The binder covered a patch of helix and adjoining loops on a barstar (barnase inhibitor) domain-containing protein from Pseudomonadota, where two aspartates lay among nonpolar side chains and glycine-rich backbone. The binder was a nanobody (VHH), and the target sequence may represent only one domain of its protein.

Target sequence: MREFIIDCSEFNDEADFWAAYLSTTQPEGAQLFGRNFDALWDALSAGGPGWPGECVLRFVNTDVLRRWQDGNFYRTLQKIALDSRTIAIHMD

Starting nanobody: QVQLQESGGGLVQAGGSLRLSCAVSGISVSDVFSYWYRQAPGKQRELVAIIRILGSTNYADSAKGRFTISRDNTKNTVYLQMDNLKPEDTAVYYCNAREGFRQYWGQGTQVTVSS

Modelled complex:
């Protein structure tokens, strides 16, 4: 099973997070992937645009994410990781 | 038990508008990801528009600026408003609902745009 590692340490903003997701996983339908969590959940739960294939997603050095949206960006990603049934998602 | 039925297709002149409806029964439109696809003769089916559970939308490049996907939770219906129609928009349009990896499809509605 393929593992994708997304290192968050050098991200300056949310756009960097989404760009890294797309460049790392190179998913089908990327041009129709809304760079937001509604779209990520569509992809991960239903195979919508942005689906990375069967894999493990590992986010490392995630402390930087806690600064966005008053911490809500990190909490939302964490909830998706806990709720995912289709692929394993790990966060440091 | 889940059923999707498209309506609102027909013949329209170039530059005209149509609104397609997808009536959903057996599941709430607020609980599914809703997609419009189209397929022209001799071409592969293509995804045109998406409305997601939290209401975000995306459009294929061929549809951006001309088509609008929406839903009405009280009527349990998904819509595709198509403006400034072109002959290349001629296709059978299908609605699709996704509940996890389970997909439901309508029978399709024909849209024909004359020059």
């Amino acid at each position: 099973m393929r593992e994708f590692i997304i290192d968050c340490s050098e991200f300056n903003d949310e756009a960097d997070f989404w760009a890294a997701y797309l460049s790392t996983t190179q998913p089908e339908g990327a041009q129709l992937f809304g760079r937001n969590f509604d779209a990520l959940w569509d992809a991960l739960s239903a195979g919508g645009p942005g689906w990375p294939g069967e894999c493990v997603l590992r986010f490392v050095n995630t402390d930087v994410l806690r600064r966005w949206q008053d911490g809500n960006f990190y909490r939302t990603l964490q909830k998706i990781a806990l709720d995912s049934r289709t692929i394993a998602i790990h966060m440091d | 038990q889940v059923q999707l039925q498209e309506s609102g297709g027909g013949l329209v002149q170039a530059g005209g508008s149509l609104r397609l409806s997808c009536a959903v029964s057996g599941i709430s439109v607020s609980d599914v990801f809703s997609y419009w696809y189209r397929q022209a003769p001799g071409k592969q089916r293509e995804l045109v528009a998406i409305i997601r559970i939290l209401g975000s939308t995306n459009y294929a490049d061929s549809a951006k600026g001309r088509f609008t996907i929406s839903r009405d939770n009280t009527k349990n219906t998904v819509y595709l408003q198509m403006d400034n129609l072109k002959p290349e928009d001629t296709a059978v349009y299908y609605c699709n609902a996704r509940e996890g990896f389970r997909q439901y499809w309508g029978q399709g509605t024909q849209v024909t745009v004359s020059s």

Residues are numbered sequentially along each chain, not by an antibody numbering scheme. Every structure and binding effect described here was computed, and none was measured.

In the starting model, CDR2 of the nanobody faced target residues L32, G34, D38, A39, D42 and P49. CDR1 lay against W41, D42, A46 and P49, while CDR3 reached S45, A46, G47, W51 and T86. Each trial made one edit to the parent sequence, meaning the best design up to that point, and was compared with it.

## Trial 1: N58V

N58V, in CDR2, was predicted to bind much more weakly. The asparagine had rested against target L32 and hydrogen-bonded to the backbone of target G34. The variant yielded no reliable model of the complex, so its contacts were unknown. Valine has no polar side-chain group, which suggested that this position needed to pair with the target's backbone. The edit was discarded.

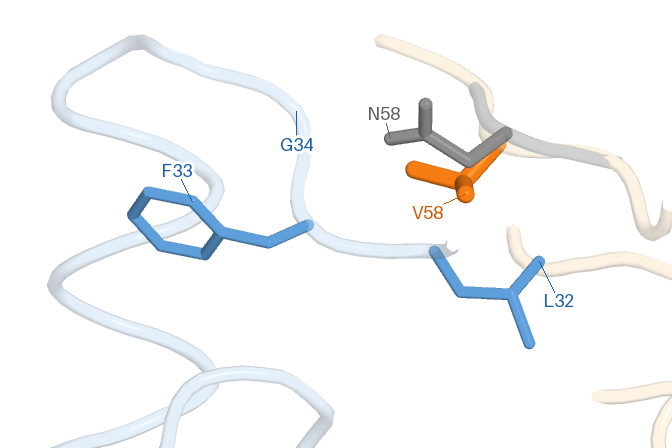
N58V overlaid on the parent's pose near target L32, F33 and G34, with the old side chain gray, the new one orange and target residues blue. Dashes in these pictures mark polar contacts in a single prediction; the text counts only contacts that most of the models share.

## Trial 2: R52Y

A large loss of affinity was expected from R52Y, and the parent sequence was retained. In CDR2, the arginine had formed a salt bridge with target D42, hydrogen-bonded to the L32 backbone and lain against D38, A39 and D42. The variant could not be placed with confidence. Removing a positive charge beside the target's aspartates was a likely cause.

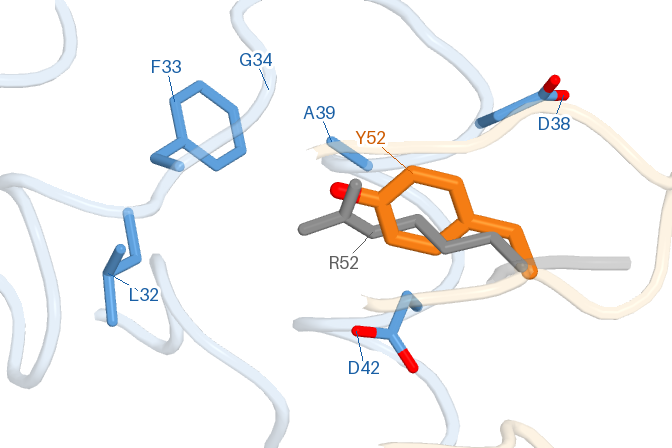
R52Y with target L32, F33, G34, D38, A39 and D42.

## Trial 3: F101Q

F101Q was predicted to improve binding and became part of the parent sequence. The CDR3 phenylalanine had touched target S45, A46, G47, W51 and T86, of which glutamine kept only T86. Meanwhile, binder R98 gained a hydrogen bond to the A46 backbone. Removing the ring may have let CDR3 settle differently, trading nonpolar contact for a polar bond.

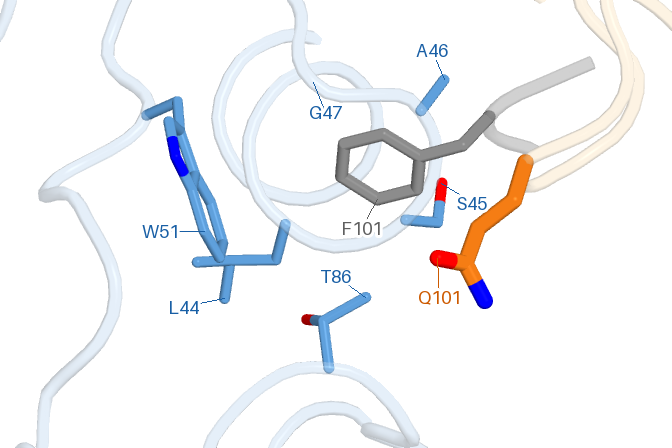
F101Q with target L44, S45, A46, G47, W51 and T86.

## Trial 4: I53T

I53T was predicted to impair binding severely and was dropped. This CDR2 residue had hydrogen-bonded to target D38 through its backbone, which threonine could in principle also do. No dependable pose emerged, and the known contact did not explain the result. The larger, nonpolar isoleucine may have helped hold the loop in shape.

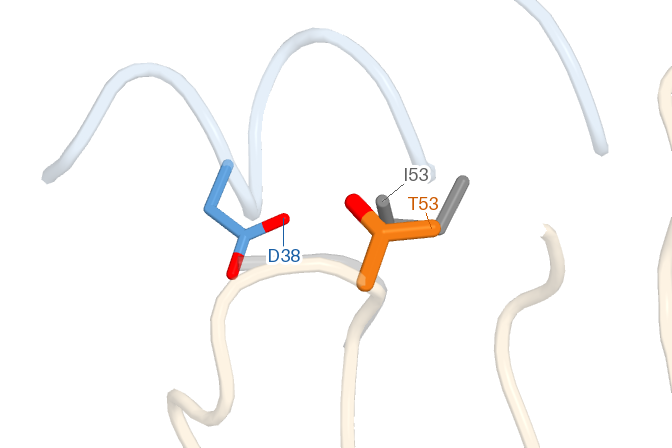
I53T overlaid on the parent's pose beside target D38.

## Trial 5: R98Y

With R98Y, the nanobody was predicted to bind far more weakly, so arginine stayed. This CDR3 residue had lain against target A46 and hydrogen-bonded to its backbone. The variant's placement was uncertain, but a rigid ring probably could not reach the backbone as the long, flexible arginine had.

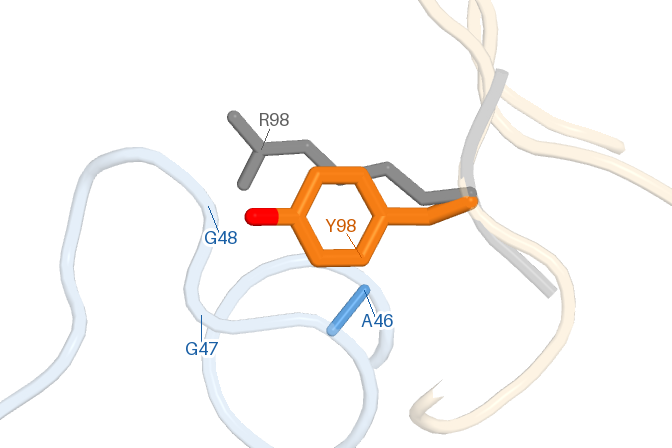
R98Y overlaid on the parent's pose near target A46, G47 and G48.

## Trial 6: G55N

G55N left predicted binding essentially unchanged and was not adopted. Both residues hydrogen-bonded to target D38 through the CDR2 backbone, and binder framework residue L47 picked up a contact with target P49. Asparagine can adopt some backbone conformations typical of glycine, which may explain why the loop tolerated it.

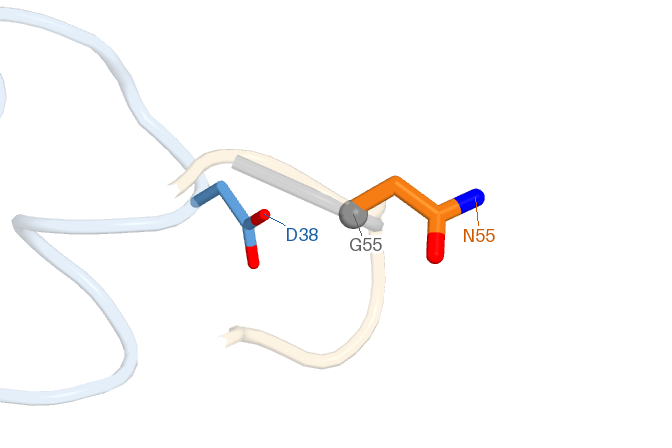
G55N beside target D38.

## Trial 7: N58S

N58S was expected to enhance affinity and was carried forward. Serine kept the contact with target L32, but hydrogen-bonded to the backbone of L32 where asparagine had bonded to that of G34. Together with the valine result, this suggested that the position suited a small polar side chain able to reach the target's main chain.

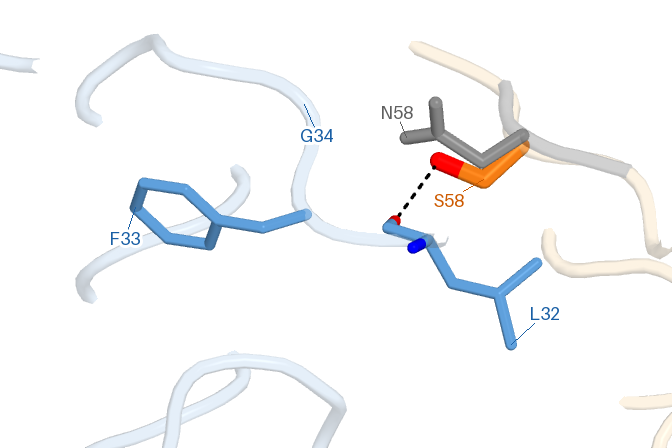
N58S with target L32, F33 and G34.

## Trial 8: Y59R

Y59R made no appreciable difference to predicted affinity, and the parent sequence stood. Tyrosine and arginine alike only grazed target L32. At this edge of the CDR2 interface, the added positive charge apparently found no partner.

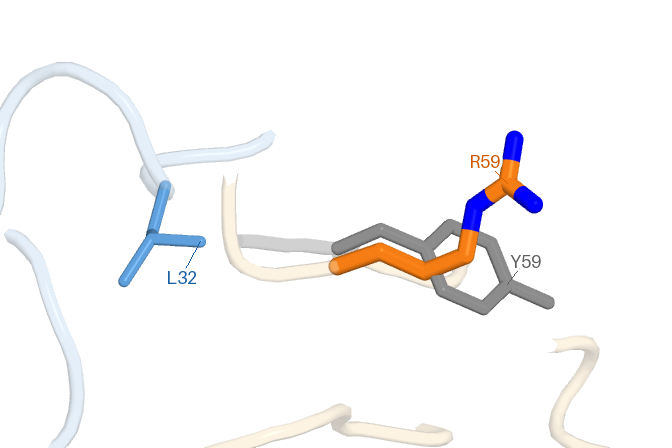
Y59R beside target L32.

## Trial 9: Y35R

The CDR1 edit Y35R was predicted to weaken binding greatly and was rejected. Tyrosine had hydrogen-bonded to target D42 and rested against P49. The variant gave no trustworthy complex. Although arginine can pair with aspartate, it may have lacked the shape to serve both partners, and binder R52 already supplied a positive charge at D42.

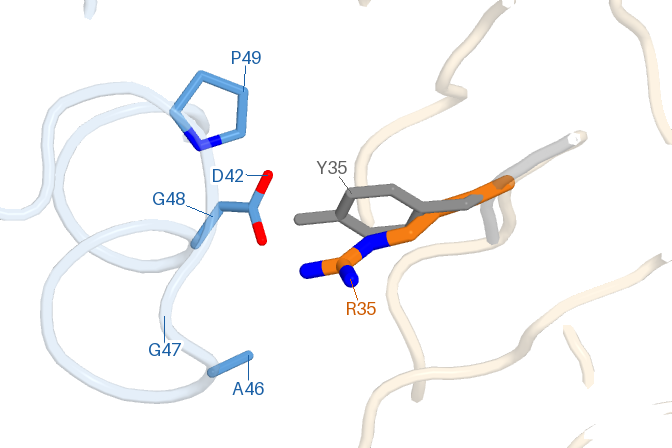
Y35R overlaid on the parent's pose near target D42, A46, G47, G48 and P49.

## Trial 10: S56N

S56N was expected to reduce affinity and was set aside. The CDR2 serine had touched target D38 and hydrogen-bonded to it through both backbone and side chain. Asparagine kept the contact and the backbone bond and also reached target N36, but formed no side-chain hydrogen bond. The added contact apparently did not make up for that loss.

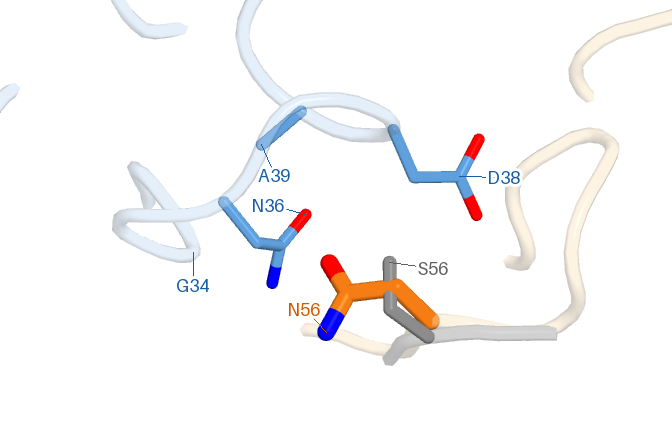
S56N with target G34, N36, D38 and A39.

## Trial 11: Y35F

Y35F was predicted to bind much more weakly and was not kept. Phenylalanine preserved the ring that had met target P49 but removed the hydroxyl that had bonded to D42. Although no reliable pose was available, so small a chemical change pointed to the hydroxyl as important. With the arginine result, it suggested that both the ring and its polar tip mattered.

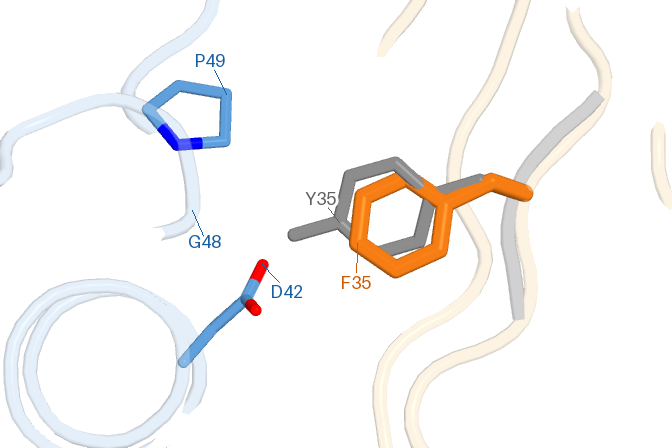
Y35F overlaid on the parent's pose near target D42, G48 and P49.

## Trial 12: S56D

The S56D variant was predicted to bind more tightly and became the parent sequence. Aspartate gave up serine's side-chain bond to target D38 but hydrogen-bonded to N36, touching both residues and keeping the backbone bond to D38. The similarly sized asparagine had not made this bond. The carboxylate's ability to accept a hydrogen bond from N36 therefore seemed to outweigh any repulsion from D38.

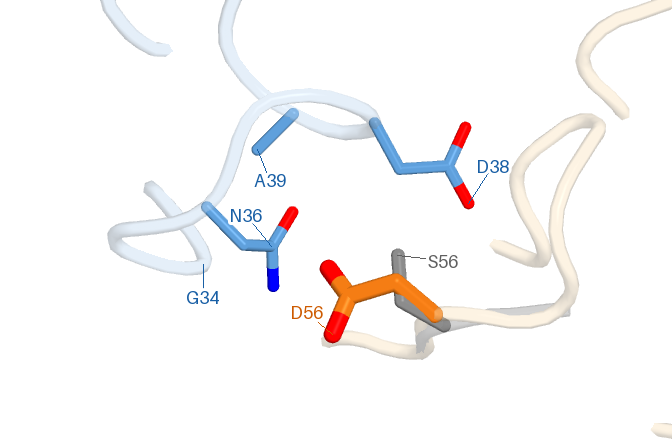
S56D with target G34, N36, D38 and A39.

## Trial 13: F33Y

F33Y, in CDR1 of the binder, was predicted to impair binding sharply, and phenylalanine was retained. Its ring had lain against target W41 and D42. The variant could not be positioned reliably. The added hydroxyl may have crowded a close-fitting site or been buried without a partner.

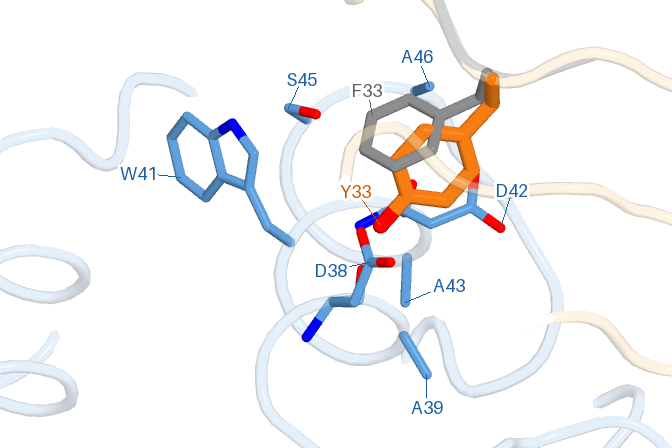
Binder F33Y overlaid on the parent's pose near target D38, A39, W41, D42, A43, S45 and A46.

## Trial 14: F33L

Binder edit F33L was expected to reduce affinity greatly and was discarded. Leucine kept the position nonpolar, yet gave no dependable model of the complex. Hydrophobicity alone thus seemed insufficient, and the contact with target W41 and D42 probably relied on a flat aromatic face.

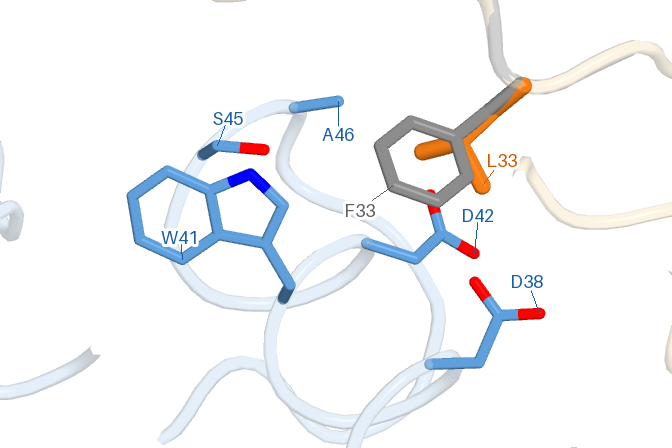
Binder F33L overlaid on the parent's pose near target D38, W41, D42, S45 and A46.

## Trial 15: D56E

D56E was predicted to bind far more weakly, leaving aspartate in the parent sequence. Glutamate still touched target N36 and D38 and kept the backbone bond to D38, but the hydrogen bond to N36 disappeared. Its extra methylene probably misplaced the carboxylate, leaving a negative charge near D38 with no compensating bond.

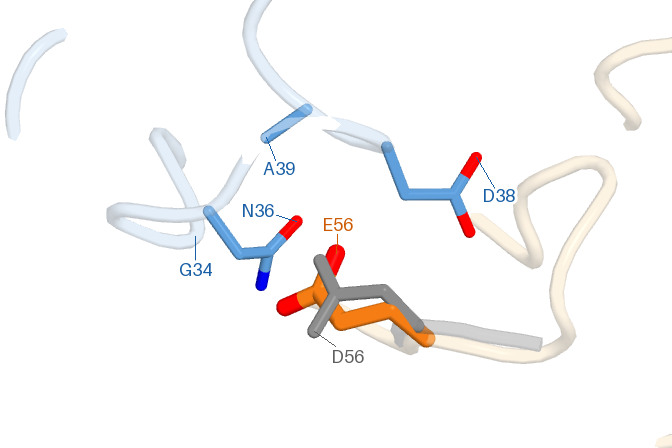
D56E with target G34, N36, D38 and A39.

## Trial 16: F33P

A large drop in affinity was predicted for binder edit F33P, which was not adopted. Proline kept the contact with target D42 but lost W41. Elsewhere, binder Y35 no longer packed against D42, nor binder D56 against N36. The small, backbone-constraining residue appeared to loosen the interface beyond its own site.

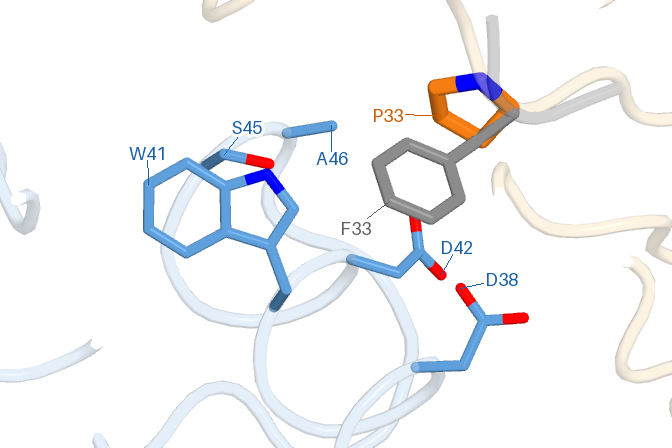
Binder F33P with target D38, W41, D42, S45 and A46.

## Trial 17: R52F

R52F was predicted to impair binding heavily and was rejected. The variant's pose was unresolved, but phenylalanine could supply neither arginine's salt bridge to target D42 nor its hydrogen bond to the L32 backbone. As with tyrosine, a ring seemed a poor match for this acidic site.

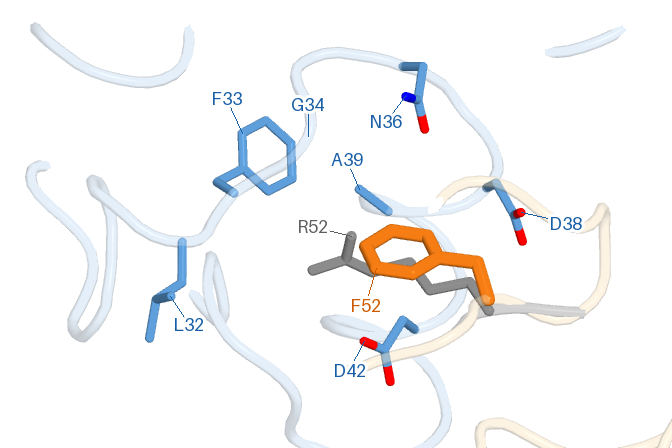
R52F overlaid on the parent's pose near target L32, F33, G34, N36, D38, A39 and D42.

## Trial 18: R52W

R52W was expected to lower affinity by a wide margin, so the parent sequence was unchanged. No credible pose was obtained. Tryptophan offers a hydrogen-bond donor, but it is bulky and uncharged. The aromatic replacements together suggested that arginine's charge and reach were needed to span target D42 and the L32 backbone.

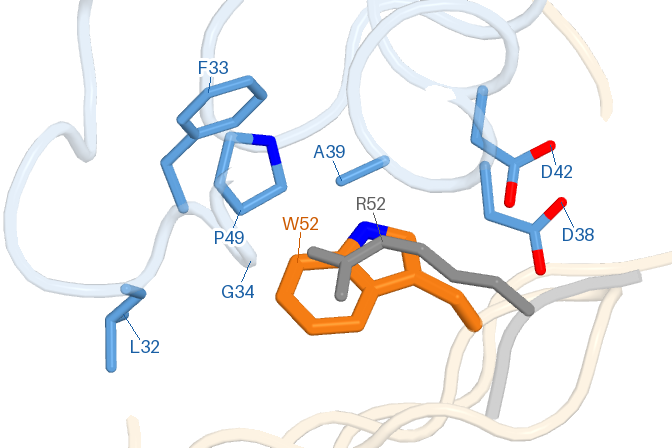
R52W with target L32, F33, G34, D38, A39, D42 and P49.

## Trial 19: F33I

With F33I, the binder was predicted to bind much more weakly, and the edit was dropped. Its placement on the target was unreliable. Like leucine, the branched isoleucine probably could not reproduce the ring's fit against target W41 and D42. No replacement tested at this position matched phenylalanine.

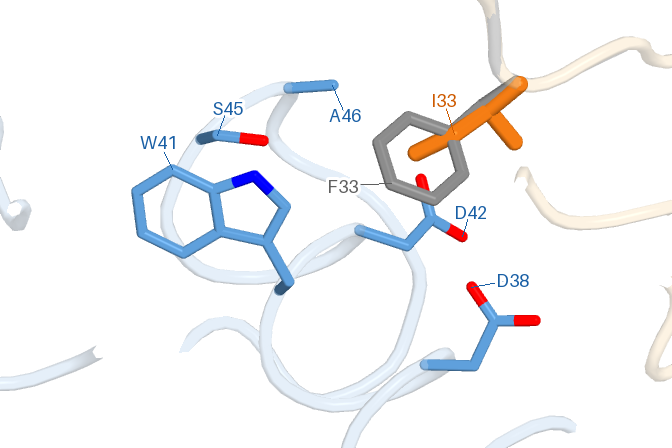
Binder F33I overlaid on the parent's pose near target D38, W41, D42, S45 and A46.

## The resulting design

The best design overall came from trial 12 and carried S56D/N58S/F101Q. It was predicted to bind much more tightly than the starting nanobody, and its interface was modelled with confidence.

Final nanobody: QVQLQESGGGLVQAGGSLRLSCAVSGISVSDVFSYWYRQAPGKQRELVAIIRILGDTSYADSAKGRFTISRDNTKNTVYLQMDNLKPEDTAVYYCNAREGQRQYWGQGTQVTVSS

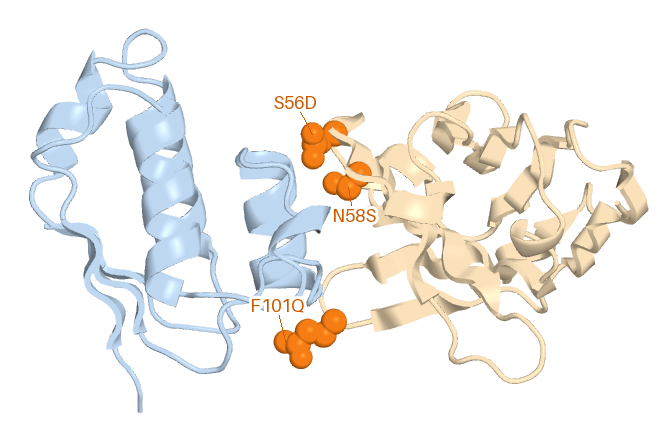
The final complex, with the target pale blue, the binder pale orange and side chains that differ from the start shown as orange spheres.

## What the target favored

The predictions favored a binder organized around the target's two aspartates. Target D42 was met by the positive charge of binder R52 and the hydroxyl of Y35, whose ring also lay against target P49. Binder F33 supplied an unsubstituted aromatic ring against target W41 and D42. Target D38 was held by backbone hydrogen bonds from binder residues 53 to 56, with isoleucine preferred over threonine at 53.

Around this core, the predictions favored well-placed polar groups: aspartate at binder position 56 for target N36, serine at 58 for the L32 backbone, and arginine at 98 for the A46 backbone. Glutamine was preferred to phenylalanine at 101, despite touching less of the target. Positions 55 and 59 tolerated the substitutions tested without predicted gain.

The changes to avoid, according to the predictions, were aromatic residues in place of R52, tyrosine at 98, loss of the Y35 hydroxyl, and a hydroxylated, aliphatic or proline side chain at binder position 33. Valine at 58 and asparagine or glutamate at 56 were also disfavored, apparently because they gave up a side-chain hydrogen bond without making another.